# Nanobody substitutions against an Xre family regulator

The target was an Xre family transcriptional regulator from *Acetobacter pasteurianus*: MKPLPPKSQRSLVKLGSDISVARRKRGFRLQDMSDATGFSIGALRRLEAGHPGSSIGMLCEVMRTLGEDNRLYNLIDISDDATGLALDTKKLPKRVRSSKDKFKDGF

The starting nanobody (VHH) was: DVQLQESGGGLVQAGGSLRLSCAASGSISSFIVMGWWRQAPGKEREFVARIFNRGSALLADSVKGRFTISIDSAENTLALQMNRLKPEDTAVYYCFALLDRMYWGQGTQVTVSS

Co-folded model of the target and the binder:
């Protein structure tokens, strides 16, 4: 795995740490989560340490056991992406012309 | 307090099928995830399958394509359909459910003769 930029590493470490806290607050041992999901204790420890090689699928399953899977569903959510919406508006033409109809005639 | 009870185990010839059921004393729709582990004599426990409430199933590679896990809300049971059974599937099968903690059944023996 290529090294991540420092900010990306910090983000994964924070995510893993927050997952660990959320799990422990719910009274779930790592063994309980391992039993419920089928992932090994080692894999779950790596996720909670912010290891960049942890699969997004495992993250999704773990977040489901915590009742937090909607956060992934809404992570980007393009309907709420102000930057993306602004970029779409800048690219819209002032008016629409059917120049494609002329191309269908072979030109 | 939640209690889980497995049923449907028994002796079957290789290539045969069995259907395990796991009955819960509380509403099955309240669990976050349910599933099955198994343990053969002298071996460590092996993950078999789990299903999230209103979610997809995951099966271990060793049983994928042969086993199916499902929830029957009307009967308040978790089921494991086991097809094309092999002697290697011989084990005690334990049902589990996660809610506020892990709950386990007492196990049901499945024996597959060659």

The mostly helical site comprised target residues from Arg26 to Gly38, together with Glu61, Arg64 and Thr65. Initially, the nanobody's framework and CDR3 gathered around target Asp35, with Arg45 forming a salt bridge, Trp37 hydrogen bonding to the backbone, and Phe96, Met102 and Trp104 packing alongside. CDR2 faced target Glu61, Arg64 and Thr65. Numbering is sequential along each chain and follows no antibody scheme.

All structures and binding effects here were predicted by computation, and none was measured experimentally. Each mutant was built on and compared with the current lead, the best design up to that point.

## 1. F96T

F96T, in CDR3, was predicted to impair binding severely. Binder Phe96 had packed against target Asp35 and Ala36, whereas the threonine mutant could not be placed reliably. A short, branched side chain probably could not cover the same surface.

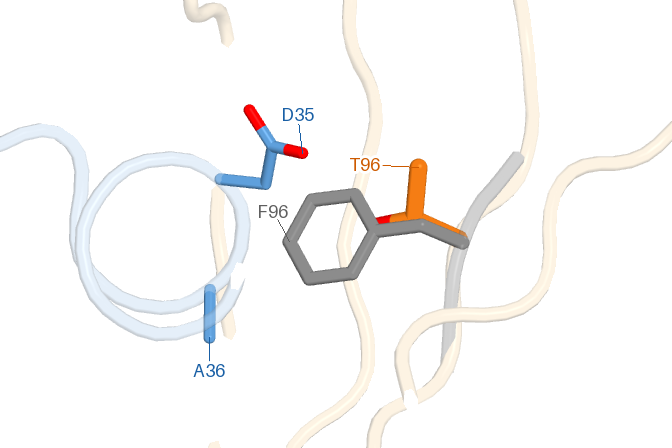
F96T beside target Asp35 and Ala36, with the old side chain in gray, the new one in orange and target residues in blue. Throughout, dashed lines are the polar contacts of just the one model drawn; the text counts only contacts that most of the models share.

## 2. F96H

F96H ranked far lower than the starting design. The packing against target Asp35 and Ala36 gave way to an uncertain binding mode. Histidine kept a flat ring, but one that may have been too small or too polar to replace phenylalanine.

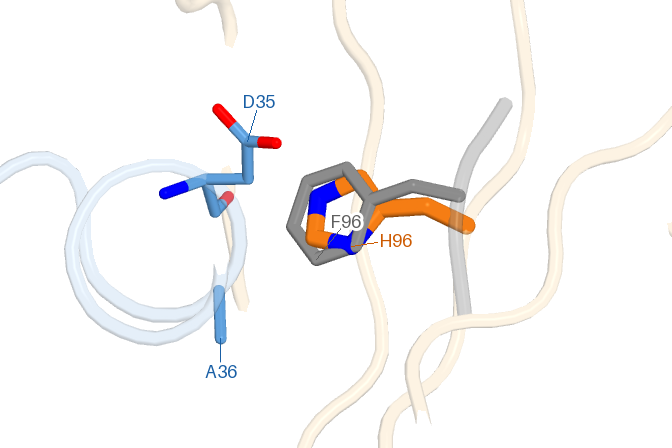
F96H with target Asp35 and Ala36.

## 3. R54F + M102K

Computed binding went down sharply with R54F + M102K. In CDR2, Arg54 had only grazed target Arg64, while Met102 in CDR3 had rested against target Asp32, Asp35 and Ala36. Although lysine might seem suited to those acidic neighbours, no dependable complex emerged, and neither substitution could be blamed separately.

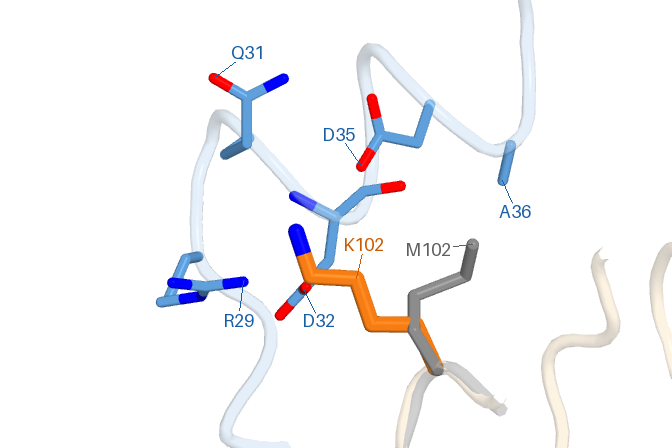
M102K, overlaid on the earlier design's pose, with target Arg29, Gln31, Asp32, Asp35 and Ala36.

## 4. F96L

F96L was predicted to destabilize the complex greatly. Leucine kept this CDR3 position hydrophobic, yet the nanobody's placement became uncertain. This suggested that covering target Asp35 and Ala36 took a broad, flat ring as well as nonpolar character.

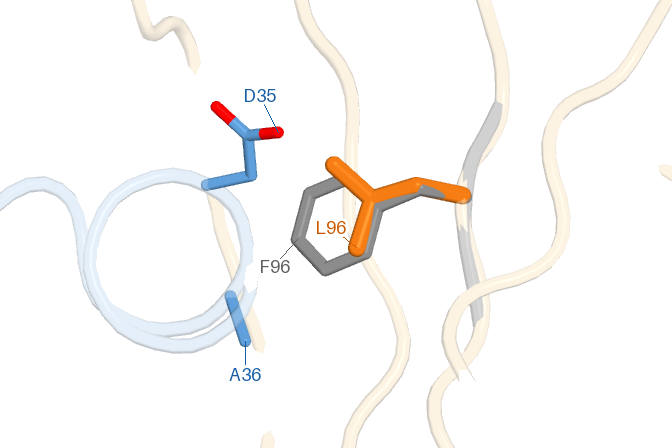
F96L, superimposed on the earlier design's pose, near target Asp35 and Ala36.

## 5. F96K + D100W

The CDR3 pair F96K + D100W ranked far lower. It replaced the ring over target Asp35 and Ala36 with a flexible cation and added bulk where binder Asp100 had skimmed target Arg26 and Phe28. The new contacts could not be trusted. Loss of the ring was a plausible cause, given the earlier mutants, though the tryptophan may have contributed.

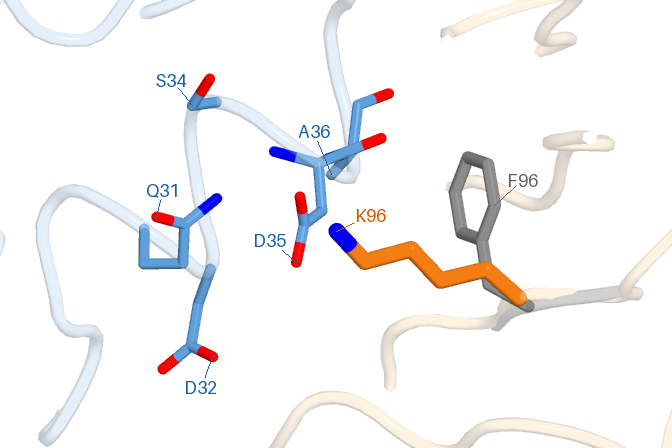
F96K, overlaid on the earlier design's pose, with target Gln31, Asp32, Ser34, Asp35 and Ala36.

## 6. V33Y + R50Y

V33Y + R50Y was predicted to impair binding heavily. Val33 in CDR1 had made marginal contact with target Ala36, and Arg50 in CDR2 had packed against target Thr37 and formed a salt bridge with Glu61. The mutant had no well-defined placement, perhaps because of crowding by the rings, loss of the positive charge, or both.

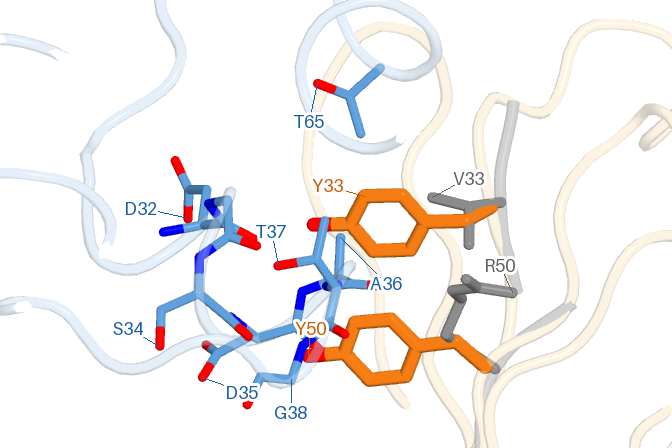
V33Y + R50Y, laid onto the earlier design's pose, with target Asp32 through Gly38 and Thr65.

## 7. F96Y

F96Y left computed binding essentially unchanged. Binder Tyr96 preserved the packing against target Asp35 and Ala36 and added hydrogen bonds to their backbone. This supported a need for a six-membered aromatic ring, while the new bonds may only have repaid the cost of removing water from the hydroxyl. The starting design remained the current lead.

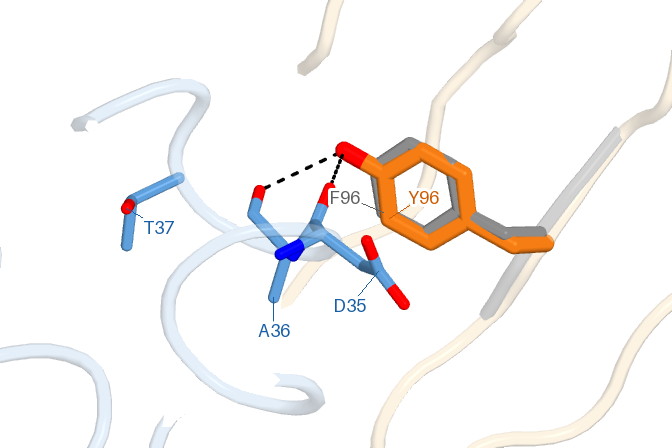
F96Y alongside target Asp35, Ala36 and Thr37.

## 8. V33E + F52L

With V33E + F52L, computed binding went down steeply. Phe52 in CDR2 had lain against target Glu61, Arg64 and Thr65, and binder Val33 had just reached target Ala36. The mutant's orientation was unresolved. A partly buried carboxylate or reduced CDR2 packing could have been responsible.

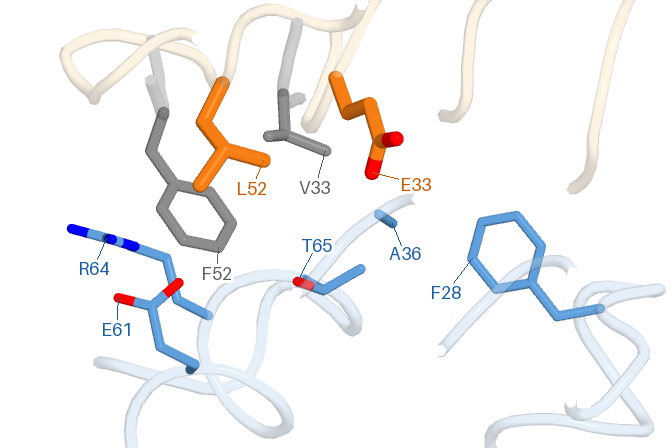
V33E + F52L with target Phe28, Ala36, Glu61, Arg64 and Thr65.

## 9. G55W

G55W, in CDR2, ranked far lower. Binder Gly55 had scarcely met target Arg64, and the mutant gave no reliable arrangement, so contacts did not explain the drop. The loop may have needed glycine's backbone freedom or lacked room for tryptophan.

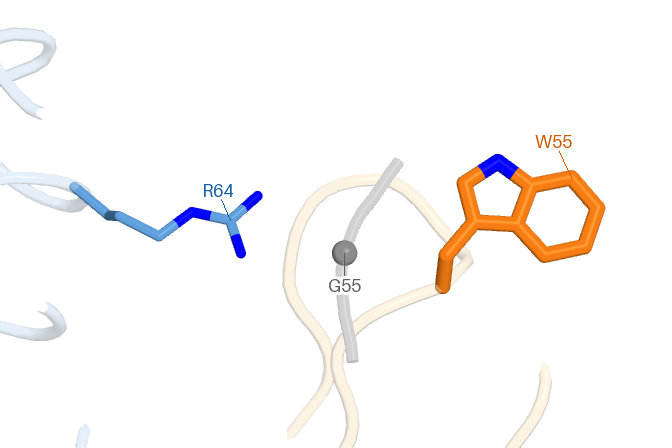
G55W, superimposed on the earlier design's pose, beside target Arg64.

## 10. N53K + S56D

N53K + S56D was predicted to improve binding. Both original CDR2 residues had only brushed target Arg64. Binder Asp56 now packed against it and formed a salt bridge, while Lys53 made no persistent target contact and Phe52 lost its packing against target Glu61. The charge pairing offered a plausible explanation, but neither substitution was tested alone. Both were carried forward in the current lead.

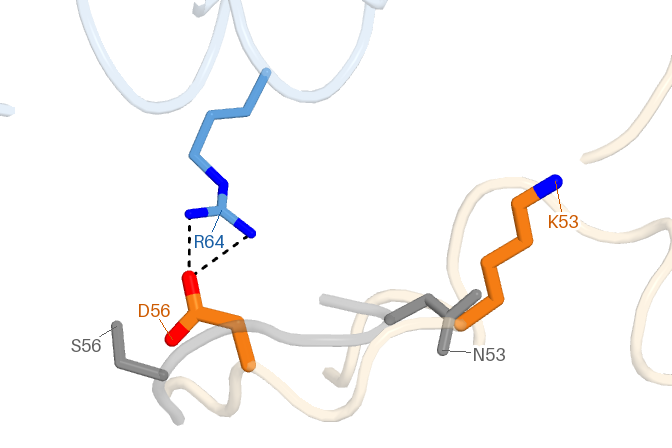
N53K + S56D near target Arg64.

## 11. R54D

Computed binding went up with R54D. Binder Arg54 had no lasting target contact in the current lead, whereas Asp54 formed a salt bridge with target Arg64. Reversing this CDR2 charge probably supplied attraction and may also have relieved repulsion between the arginines. R54D joined the current lead.

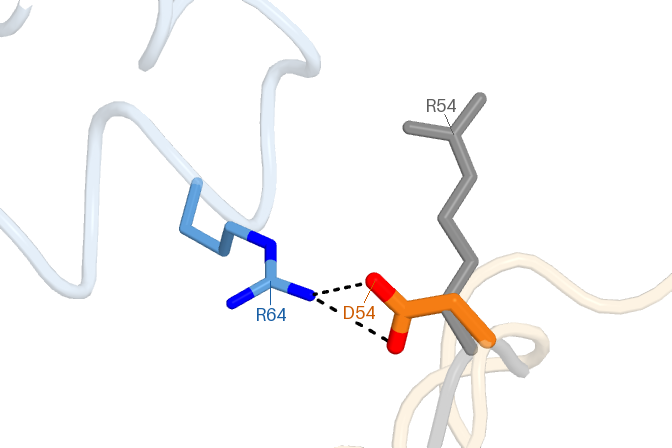
R54D beside target Arg64.

## 12. F52W

F52W was predicted to destabilize the complex. Like phenylalanine, binder Trp52 packed against target Arg64 and Thr65. Elsewhere, binder Arg50 gained packing with target Thr37 and a hydrogen bond to its backbone, while framework Phe47 lost its packing there. The larger ring may have nudged the interface into a poorer fit.

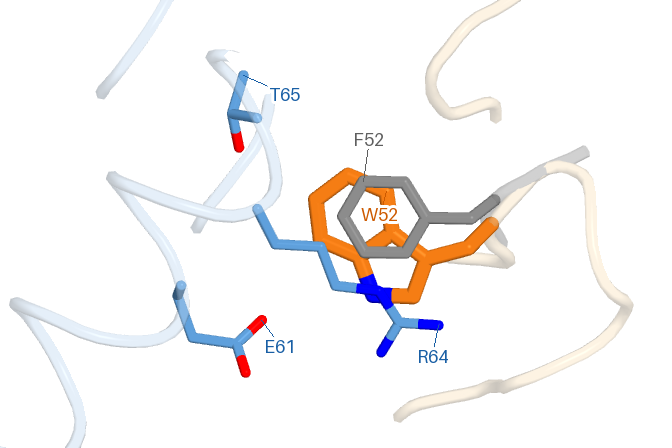
F52W with target Glu61, Arg64 and Thr65.

## 13. F52S

F52S ranked lower than the current lead. Serine exchanged the ring's packing against target Arg64 and Thr65 for a hydrogen bond to Arg64. Binder Arg50 gained hydrogen bonds to target Thr65 and the Ala36 backbone, but also approached the like charge of target Arg64. The polar contacts apparently did not make up for that repulsion and the lost packing.

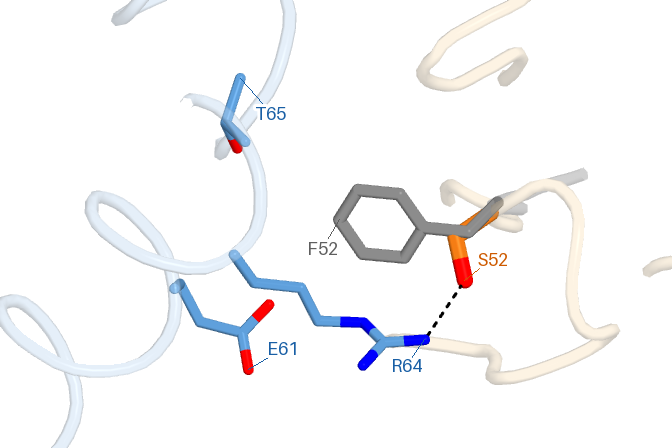
F52S alongside target Glu61, Arg64 and Thr65.

## 14. I32D

I32D, in CDR1, was predicted to impair binding severely. Binder Ile32 had packed against target Thr65, and with aspartate there the complex could not be modelled with confidence. A carboxylate was probably costly in a spot suited to hydrocarbon.

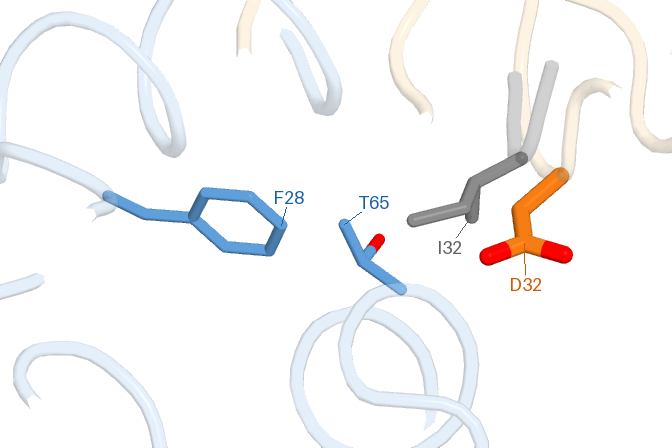
I32D near target Phe28 and Thr65.

## 15. L98M

Computed binding went down markedly with L98M. In the current lead, Leu98 of CDR3 packed against target Phe28. Methionine kept that contact and also reached target Asp32, Ala36 and Thr65, so the contacts did not account for the result. Its flexible, unbranched chain may have fitted less snugly despite touching more residues.

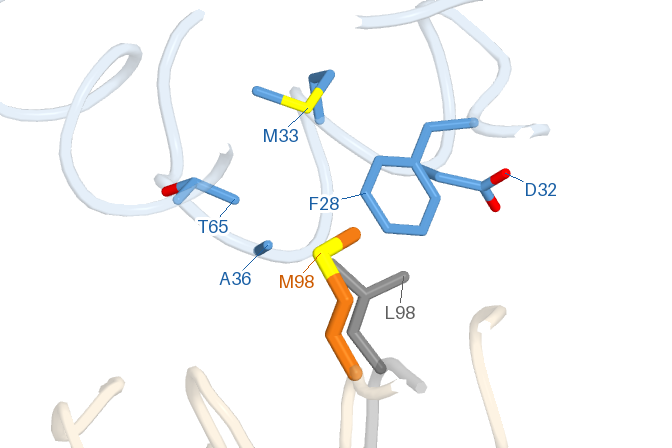
L98M with target Phe28, Asp32, Met33, Ala36 and Thr65.

## 16. M102T

M102T was predicted to stabilize the complex. Met102 in CDR3 had simply packed against target Asp32, Asp35 and Ala36. Threonine retained the Asp35 packing, hydrogen bonded to both aspartates, and also bonded to Asp32 through its own backbone. Framework Trp37 gained packing against target Gly38. A small hydroxyl-bearing residue seemed to suit this acidic patch better, and M102T entered the current lead.

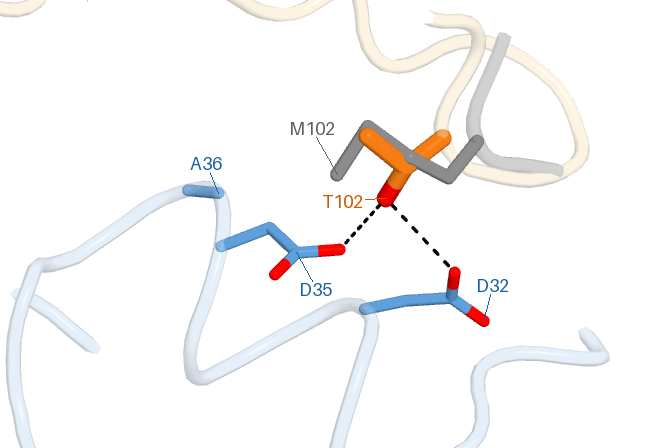
M102T beside target Asp32, Asp35 and Ala36.

## 17. R50P + L58D

The CDR2 pair R50P + L58D ranked lower. Target Glu61 lost its salt bridge with binder Arg50 and its packing with Leu58, while Pro50 only grazed target Ala36 and Asp58 found no steady partner. Binder Phe47 and Leu98 gained packing against target Ala36, but binder Phe52 came off target Thr65, and target Asp35 lost its packing with Phe96 and its hydrogen bond from Thr102. The disturbance thus appeared to spread across the interface, with each substitution's share unknown.

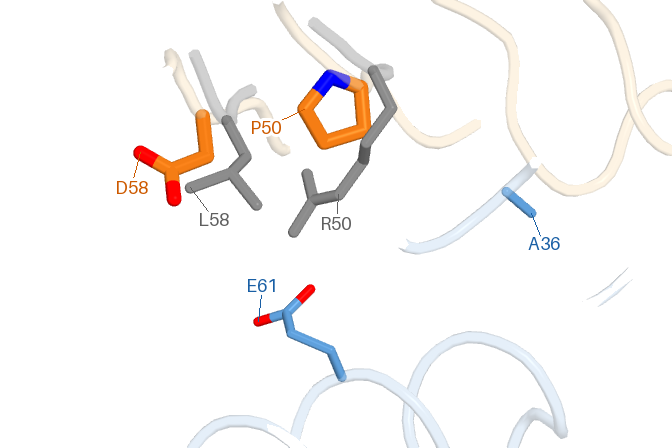
R50P + L58D with target Ala36 and Glu61.

## 18. D100E

D100E ranked about level with the current lead and was not kept. Either acidic side chain at this CDR3 position merely skimmed target Arg26, Gly27 and Phe28, so the extra methylene apparently reached nothing useful.

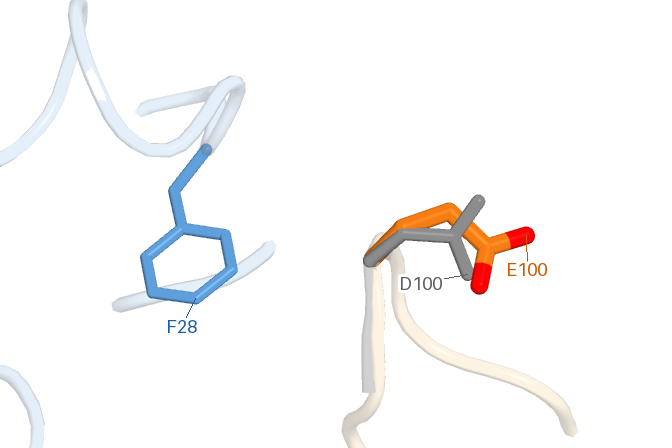
D100E near target Phe28.

## 19. L98E + R101K

L98E + R101K, both in CDR3, was predicted to destabilize the complex greatly. Binder Leu98 had rested against target Phe28, and Arg101 had lightly touched target Asp32. The mutant could not be positioned reliably. Placing a charge against an aromatic ring seemed more disruptive than exchanging one cation for another, but the effects were not separated.

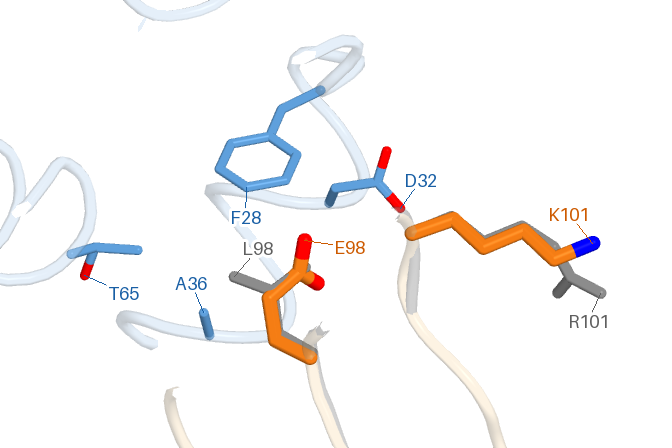
L98E + R101K, overlaid on the earlier design's pose, with target Phe28, Asp32, Ala36 and Thr65.

## The final design

The best design carried N53K + R54D + S56D + M102T. It ranked far higher than the start, and its interface was predicted with confidence.

Final sequence: DVQLQESGGGLVQAGGSLRLSCAASGSISSFIVMGWWRQAPGKEREFVARIFKDGDALLADSVKGRFTISIDSAENTLALQMNRLKPEDTAVYYCFALLDRTYWGQGTQVTVSS

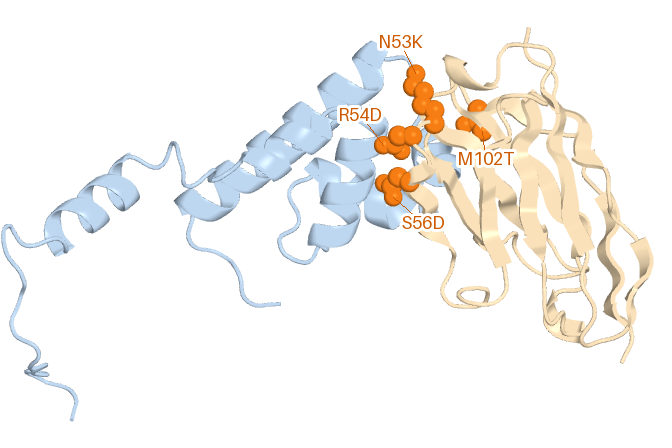
The whole final complex, with the target in pale blue, the binder in pale orange and side chains that differ from the start as orange spheres.

## What this target wants from a binder

Around target Asp35, the predictions favored phenylalanine or tyrosine at binder position 96, with threonine at 102 hydrogen bonding to target Asp32 and Asp35. Framework Trp37, Arg45, Phe47 and Trp104 completed this part of the interface, though they were never varied.

In CDR2, the predictions favored complementary charges: aspartates at 54 and 56 for target Arg64, and Arg50, supported by Leu58 packing, for target Glu61. Of these, only position 54 was tested alone. Binder Phe52 suited target Arg64 and Thr65 better than tryptophan or serine did. The branched, hydrophobic binder residues Ile32 and Leu98 both covered target Phe28 in the final model.

The predictions argued against threonine, histidine or leucine at binder position 96, tryptophan at 55, methionine at 98, and aspartate at 32. Acidic residues at 33, 58 and 98 were also suspect, although they appeared only in double mutants. Extra contacts alone did not raise computed binding. The gains came from mutants that added matching charges or hydrogen bonds while keeping the aromatic and branched hydrophobic residues in place.